# Recognition of a bacterial acylphosphatase by a nanobody

The surface covered by this nanobody is a largely helical patch on an acylphosphatase from Planctomycetota. It mixes acidic and basic side chains with small residues, glycine and alanine, and takes in a short stretch of loop.

Target sequence: MFAVQVRYYGRVQGVGFRATARDTARGFKLGGWVRNEPDGTVLLHAQGPESEVEAFLADLHERMSRFITREERTSVAASDKFSSRFEILR

Starting nanobody: QVQLQESGGGLEQAGDSLRLSCAASGLTVSYRAMGWFRQAPGKEREFVAYIRGGTGDTYYTNSVKGRFTISRDNAKNTVYLQMNSLKPEDTAVYYCARGTRGYELTSLDDVEYWGQGTQVTVSS

A model of the two together, with the target as the first chain:
């Protein structure tokens, strides 16, 4: 199970980032979540087949690139929750 | 600027093969659905084939299954349609299309970008 977290920096809150991530995720065989962080960043977790996760992250980047100044990606353990659905967390 | 440029069309005889190419610039072909539509004289533009973003699963309209193969070369940023066992009813302008999503590119409403089209003519 391929799983990553990505932290997005820039003008990423208040621009529809989380909704866009959820909508984009519907096009891929993956699960995960996205949330706003208190420090002004957005944190995203994606897990599934590697090709699906990589395509999702690339598509999301294309849609949101004008708002992103930096991304930090970390490999993480897959979660038993969110294995097949993608949710906005509060 | 985004462009989808088709090439490889021409005049063929029934039973022949032809390969269409769609070179993309200003966008990447790997993570959204890419496909081919065609428009025969006097008919509506119709779905032929698409390749899904990510895993690259392929889908075909019934009349071309087993004869046409869509493929994608991510390194060349190019999508292909291999058309074997051509029939006169395959005569049409063929359009490359990029979908709005990674999946499900079977309707005109699903298309974000169109190519200019390339003519394929199949004589009996």

Residues are numbered sequentially along each chain, not by an antibody convention. All structures and binding effects described here were predicted by computation, and none was measured.

One part of the target patch comprised Gly27, at the end of a helix, and the loop residues Phe28 and Lys29. The other was a helical face bearing Ser51, Glu52, Ala55, Ala58, Asp59, Glu62 and Arg63.

In the starting nanobody, Tyr31 of CDR1 lay across target Ala55, Ala58, Asp59 and Glu62 and hydrogen-bonded to the last. Its neighbor Arg32 formed salt bridges with target Asp59 and Glu62, close to the like charge of Arg63. From CDR2, Arg52 and Thr55 engaged target Glu52, while Asp57 paired with target Lys29. From CDR3, Arg98, Thr100 and Tyr103 met target Glu62, Arg63 and Gly27, respectively. This design served as the first lead.

1. The double substitution G99A/T100G in CDR3 was predicted to diminish binding. Gly99 had made no steady contact, whereas the backbone of Thr100 had hydrogen-bonded to target Arg63. The candidate could not be placed on the target with confidence. Moving a flexible glycine along by one position may have altered the shape of the loop, and the starting design remained the current lead.

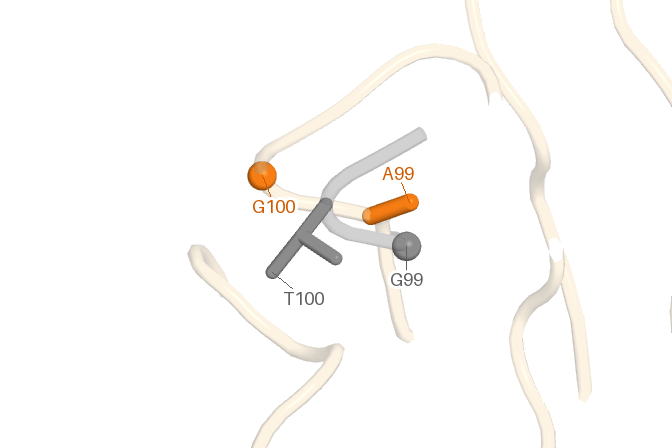
G99A/T100G, with old side chains in gray and new ones in orange; target residues, blue in close-ups, are too distant to appear here. Here and below, any dashes link polar atoms that lie close in one sampled model; the text goes by what most predictions agree on, which may be fewer bonds.

2. T28S, in CDR1, came out ahead in the prediction. Neither threonine nor serine, which lacks its methyl group, made a steady contact with the target. Nearby, binder Arg32 gained packing against target Asp59, so a small adjustment of the loop is a possible explanation, though an indirect one. Ser28 was carried forward.

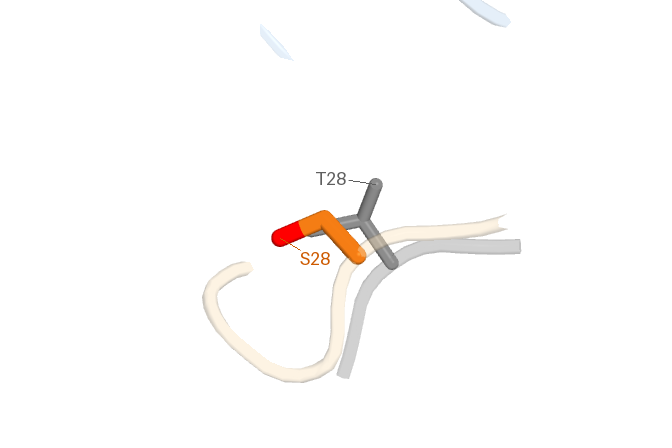
The T28S substitution, with no target residue near enough to be drawn.

3. D57S/T100L was predicted to be strongly deleterious. Serine removed the charge with which Asp57 had paired with target Lys29, and leucine replaced the threonine whose backbone had bonded to target Arg63. No reliable binding arrangement emerged. The lost salt bridge was a plausible cause, but this candidate could not separate the two changes, and both were discarded.

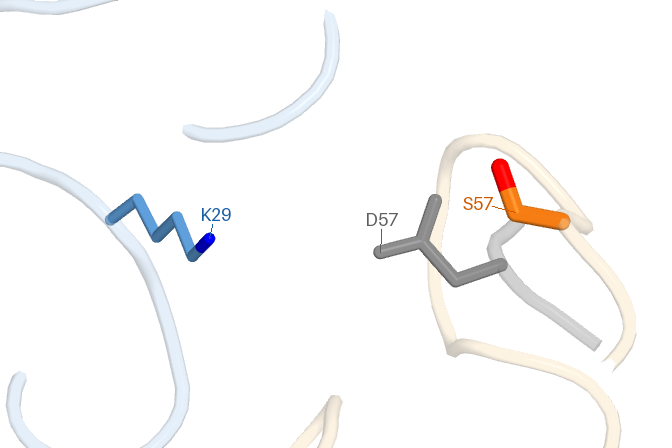
D57S beside target Lys29.

4. E104Y, in CDR3, was predicted to be neutral. Neither the glutamate nor the tyrosine had a steady partner on the target, which probably explains why exchanging a charge for an aromatic ring mattered so little. The current lead kept Glu104.

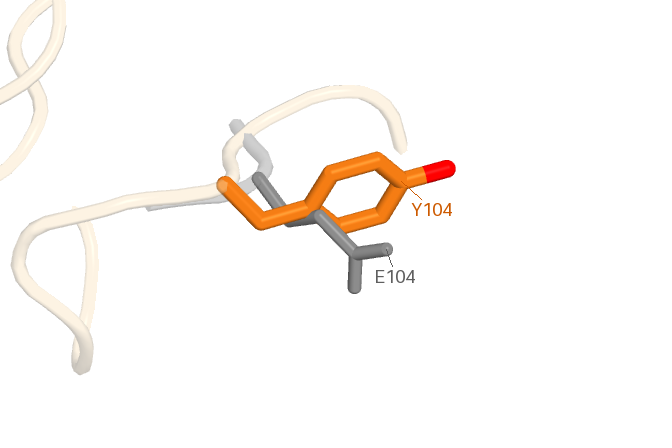
The E104Y substitution, with no target residue within drawing distance.

5. D57I was predicted to destabilize the complex severely. Isoleucine offered a branched hydrocarbon where the ammonium group of target Lys29 had found a carboxylate, and the position of the nanobody became uncertain. As a single substitution, it showed that a change at position 57 was enough for a large predicted loss, most likely through removal of the ion pair. Asp57 was retained.

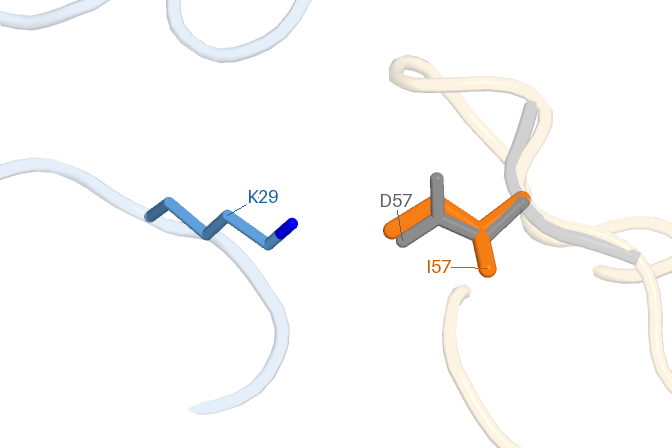
D57I laid onto the pose of the current lead, with target Lys29.

6. D57R/D109S came out far behind the current lead in the prediction. Asp109 of CDR3 had lacked any steady target contact, whereas arginine at position 57 would set a positive charge opposite target Lys29. No dependable complex was obtained. Turning attraction into repulsion would fit the earlier results at this site, although a contribution from D109S could not be excluded. Neither was kept.

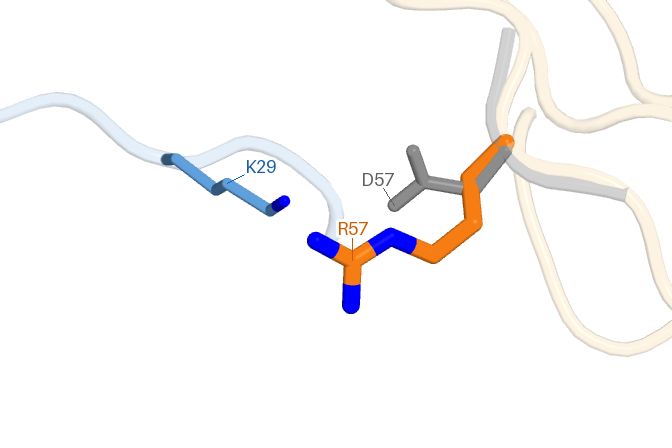
D57R superimposed on the pose of the current lead, next to target Lys29.

7. R52T/R98L was predicted to diminish binding greatly. Binder Arg52 had linked both parts of the patch, forming a salt bridge with target Glu52 and a hydrogen bond to the backbone of Gly27, despite the nearby charge of Lys29. Binder Arg98 had paired with target Glu62. Shorter, uncharged side chains could reproduce neither salt bridge, which may be why the candidate found no convincing orientation. Both arginines stayed.

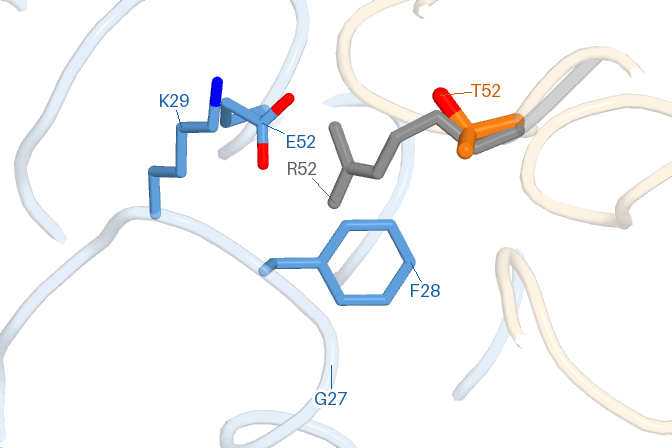
R52T laid onto the pose of the current lead, with target Gly27, Phe28, Lys29 and Glu52.

8. G54A, in CDR2, was predicted to be highly deleterious. Gly54 had only grazed target Phe28, Ser51, Glu52 and Ala55, yet adding one methyl group left the binding mode unresolved. The loop may approach the helix too closely to admit a side chain, or it may need a backbone conformation that glycine adopts most easily. The glycine was kept.

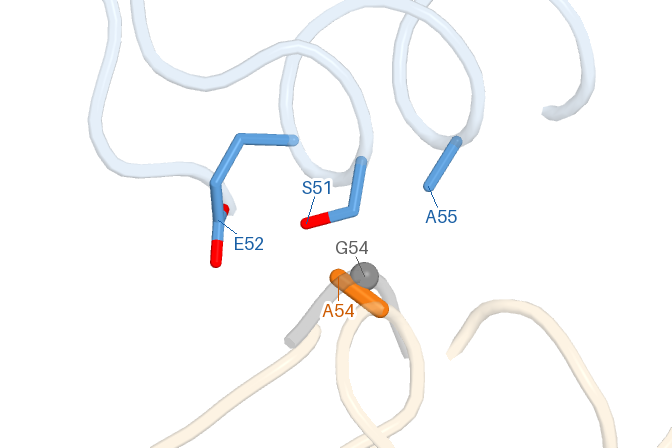
G54A with target Ser51, Glu52 and Ala55.

9. With T100N/G102Y in CDR3, the candidate came out far behind in the prediction. Thr100 had supplied the backbone hydrogen bond to target Arg63, and Gly102 had lightly touched target Asp59. The new contacts could not be assigned reliably. A bulky ring in place of glycine might have crowded the interface or reshaped the loop, but the asparagine could also have contributed. The pair was dropped.

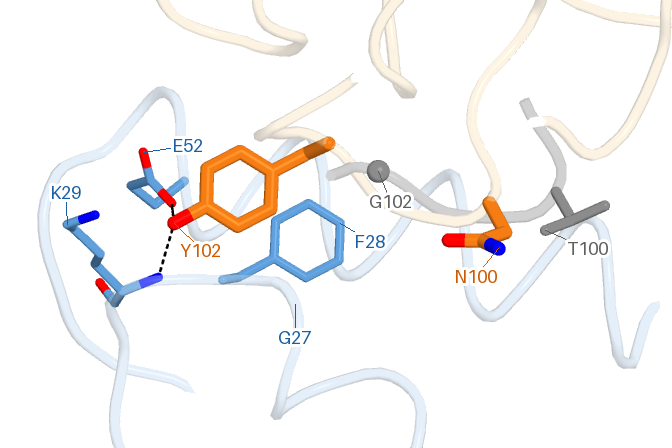
T100N/G102Y with target Gly27, Phe28, Lys29 and Glu52.

10. T55N/D57E, in CDR2, was predicted to boost binding. Asn55 preserved the backbone hydrogen bond and packing with target Glu52, though it lost a further hydrogen bond made by threonine. Glu57 maintained the salt bridge to target Lys29, and binder Arg52 no longer lay close to that lysine. The longer acid may have held Lys29 in a more favorable position, but neither substitution was tested alone. Both entered the current lead.

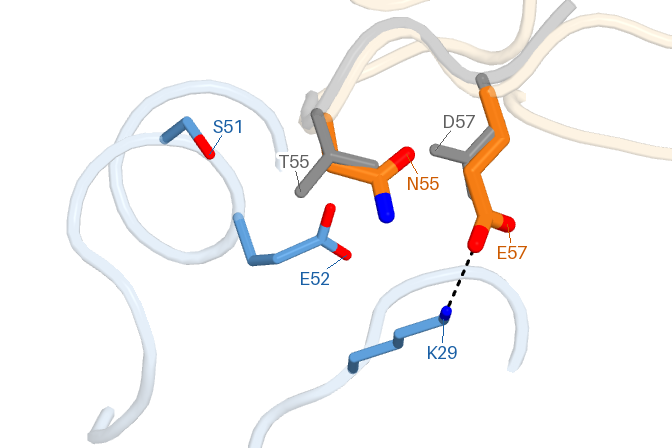
T55N/D57E with target Lys29, Ser51 and Glu52.

11. G54Q/R98N was predicted to destabilize the complex greatly. Glutamine introduced a long side chain where Gly54 had skimmed the target around Glu52 and Ala55, and asparagine removed the charge that Arg98 had presented to target Glu62. The modelled placement was unreliable. Since even alanine had been poorly tolerated at position 54, loss of the glycine might have sufficed, leaving the cost of R98N unknown. The current lead was unchanged.

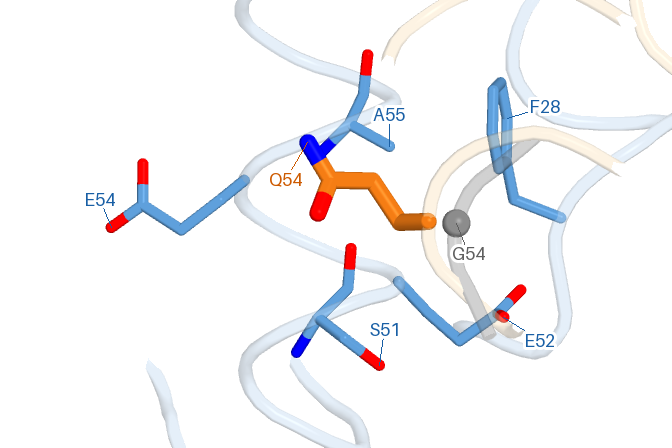
G54Q overlaid on the pose of the current lead, among target Phe28, Ser51, Glu52, Glu54 and Ala55.

12. R101G, in CDR3, came out about level with the current lead in the prediction. Arg101 had made only glancing contact with target Arg63, and glycine made similarly faint contact with Asp59 and Arg63. Elsewhere, binder Arg52 again lay near target Lys29. The side chain at position 101 appeared to contribute little on balance, and the substitution was not adopted from this candidate.

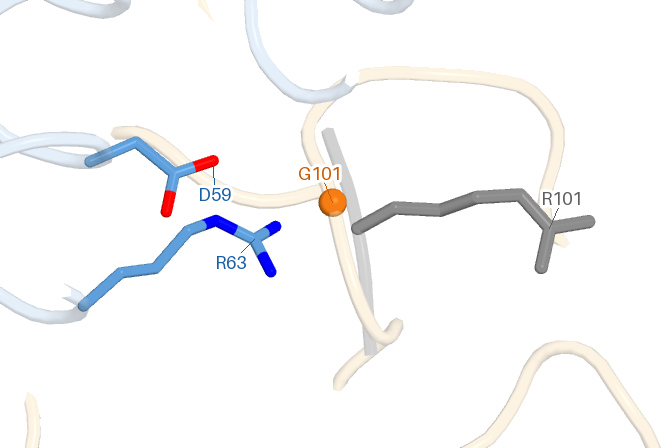
R101G with target Asp59 and Arg63.

13. R98A/G102P was predicted to diminish binding sharply. Alanine could not replace the salt bridge from Arg98 to target Glu62, while proline would restrict the backbone where Gly102 had brushed target Asp59. Either change could account for the absence of a well-defined complex, and neither was carried forward.

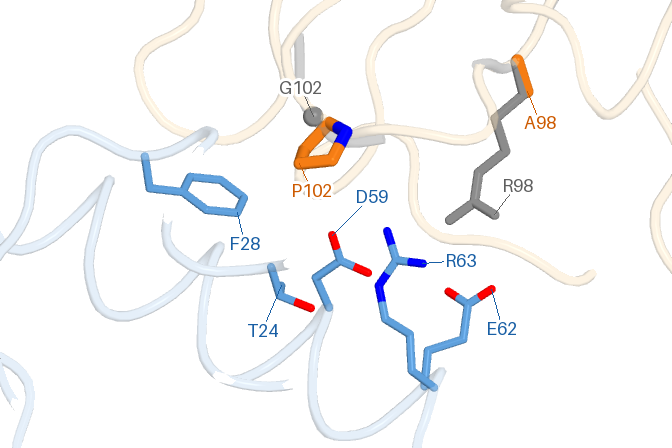
R98A/G102P laid onto the pose of the current lead, with target Thr24, Phe28, Asp59, Glu62 and Arg63.

14. R52K/R101K was predicted to be strongly deleterious. Both positive charges were conserved, yet no trustworthy binding geometry resulted. Position 101, at the fringe of target Arg63, had already tolerated glycine, so suspicion fell mainly on position 52. Lysine lacks the broad, planar guanidinium group of arginine and may have been unable to engage target Glu52 and the Gly27 backbone at once. The candidate was set aside.

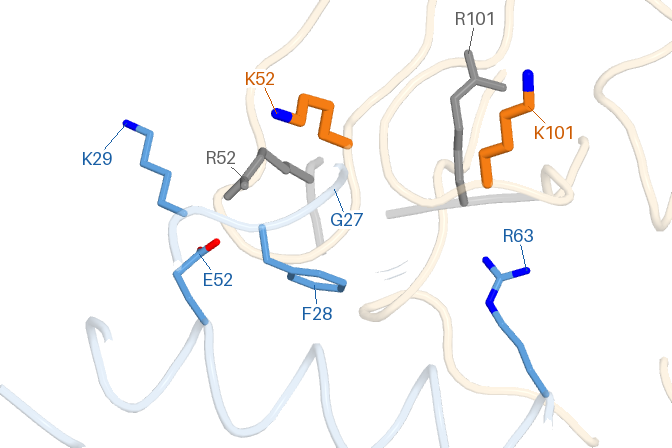
R52K/R101K with target Gly27, Phe28, Lys29, Glu52 and Arg63.

15. R101G/Y103Q, in CDR3, was predicted to stabilize the complex. Tyr103 had rested against target Gly27, whereas Gln103 lay against both Gly27 and Phe28. Gly101 made marginal contact with target Asp59 and Arg63, and binder Arg52 was again near target Lys29. Because R101G alone had been neutral in the same lead, the gain probably came from Y103Q, at least alongside Gly101. The slimmer, more flexible glutamine may have fitted the end of the helix better. Both substitutions joined the current lead.

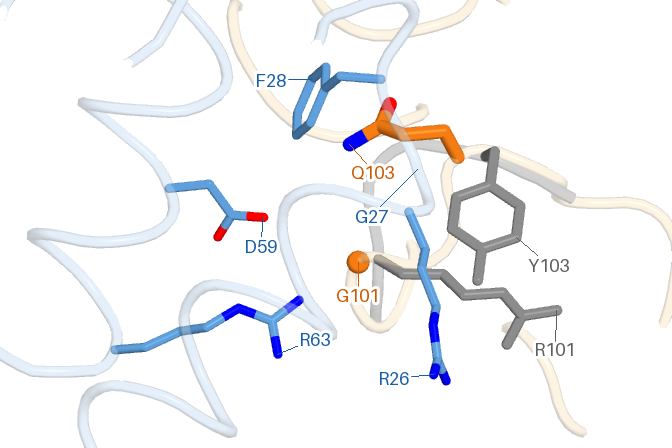
R101G/Y103Q with target Arg26, Gly27, Phe28, Asp59 and Arg63.

16. Y31K/R98A came out far behind in the prediction. The ring of Tyr31 had covered target Ala55, Ala58, Asp59 and Glu62, and both replaced residues had made polar contacts with Glu62. The candidate had no clear footing on the target. Although lysine might complement the nearby acids, it would be a poor replacement for a flat ring over two alanines. Its effect could not be separated from the loss of Arg98, and both changes were rejected.

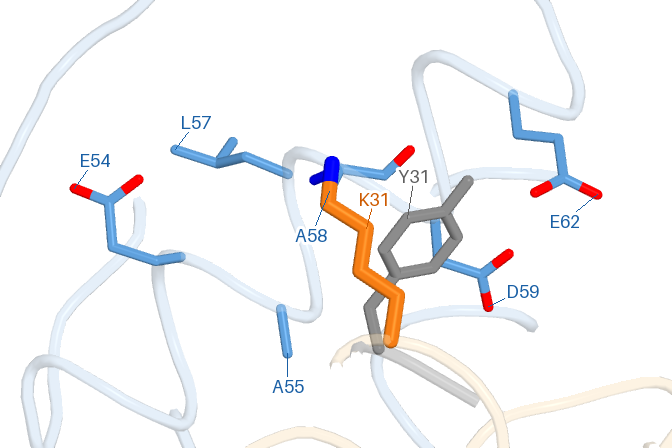
Y31K superimposed on the pose of the current lead, with target Glu54, Ala55, Leu57, Ala58, Asp59 and Glu62.

17. G53M/G101Q was predicted to destabilize the complex severely. Gly53 had lain in light contact with target Phe28, Glu52 and Ala55, and Gly101 with Asp59 and Arg63. The replacements could not be located with confidence. Since position 101 had accommodated both arginine and glycine, crowding by methionine in CDR2 was the likelier cause, though it was not isolated. The current lead stood.

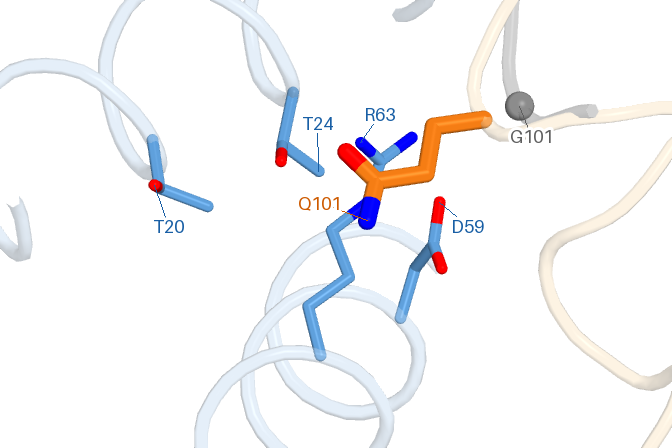
G101Q laid onto the pose of the current lead, with target Thr20, Thr24, Asp59 and Arg63.

The best design overall was candidate 15, which carried T28S/T55N/D57E/R101G/Y103Q. It came out far ahead of the starting nanobody in the prediction, and its interface was modelled with moderate confidence. In that model, binder Leu27 also rested against target Glu62, while the original hydrogen bond from Thr100 to target Arg63 was no longer a steady contact.

Final nanobody: QVQLQESGGGLEQAGDSLRLSCAASGLSVSYRAMGWFRQAPGKEREFVAYIRGGNGETYYTNSVKGRFTISRDNAKNTVYLQMNSLKPEDTAVYYCARGTGGQELTSLDDVEYWGQGTQVTVSS

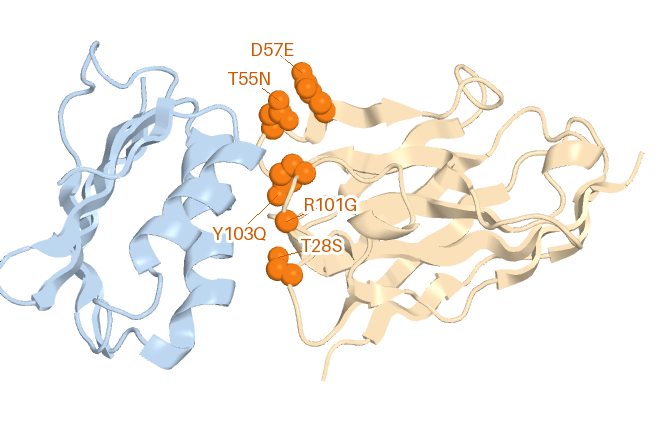
The whole final complex, with the target in pale blue, the nanobody in pale orange and the side chains that differ from the start as orange spheres.

For this target, the predictions favored a binder that matches charges across the patch and covers its alanines with an aromatic ring. On the helical face, that meant Tyr31 over target Ala55 and Ala58, Arg32 paired with target Asp59 and Glu62, and Arg98 also paired with Glu62. Every candidate lacking Arg98 fared much worse, although each carried a second change. Toward the target loop, the favored residues were arginine at binder position 52, spanning Glu52 and the Gly27 backbone, and an acid at position 57 opposite Lys29, with glutamate preferred in combination with Asn55. Glutamine at position 103, alongside Gly101, suited target Gly27 and Phe28, and serine was favored at binder position 28 without a steady contact of its own.

The predictions argued against removing or reversing the charge at position 57 and against adding a side chain at Gly54. With less certainty, because the evidence came from paired substitutions, they also disfavored lysine at position 52 and replacement of Tyr31, Gly53, Thr100 or Gly102. The favored changes refined the surroundings of the interface while preserving its salt bridges and the glycines that lay against the target.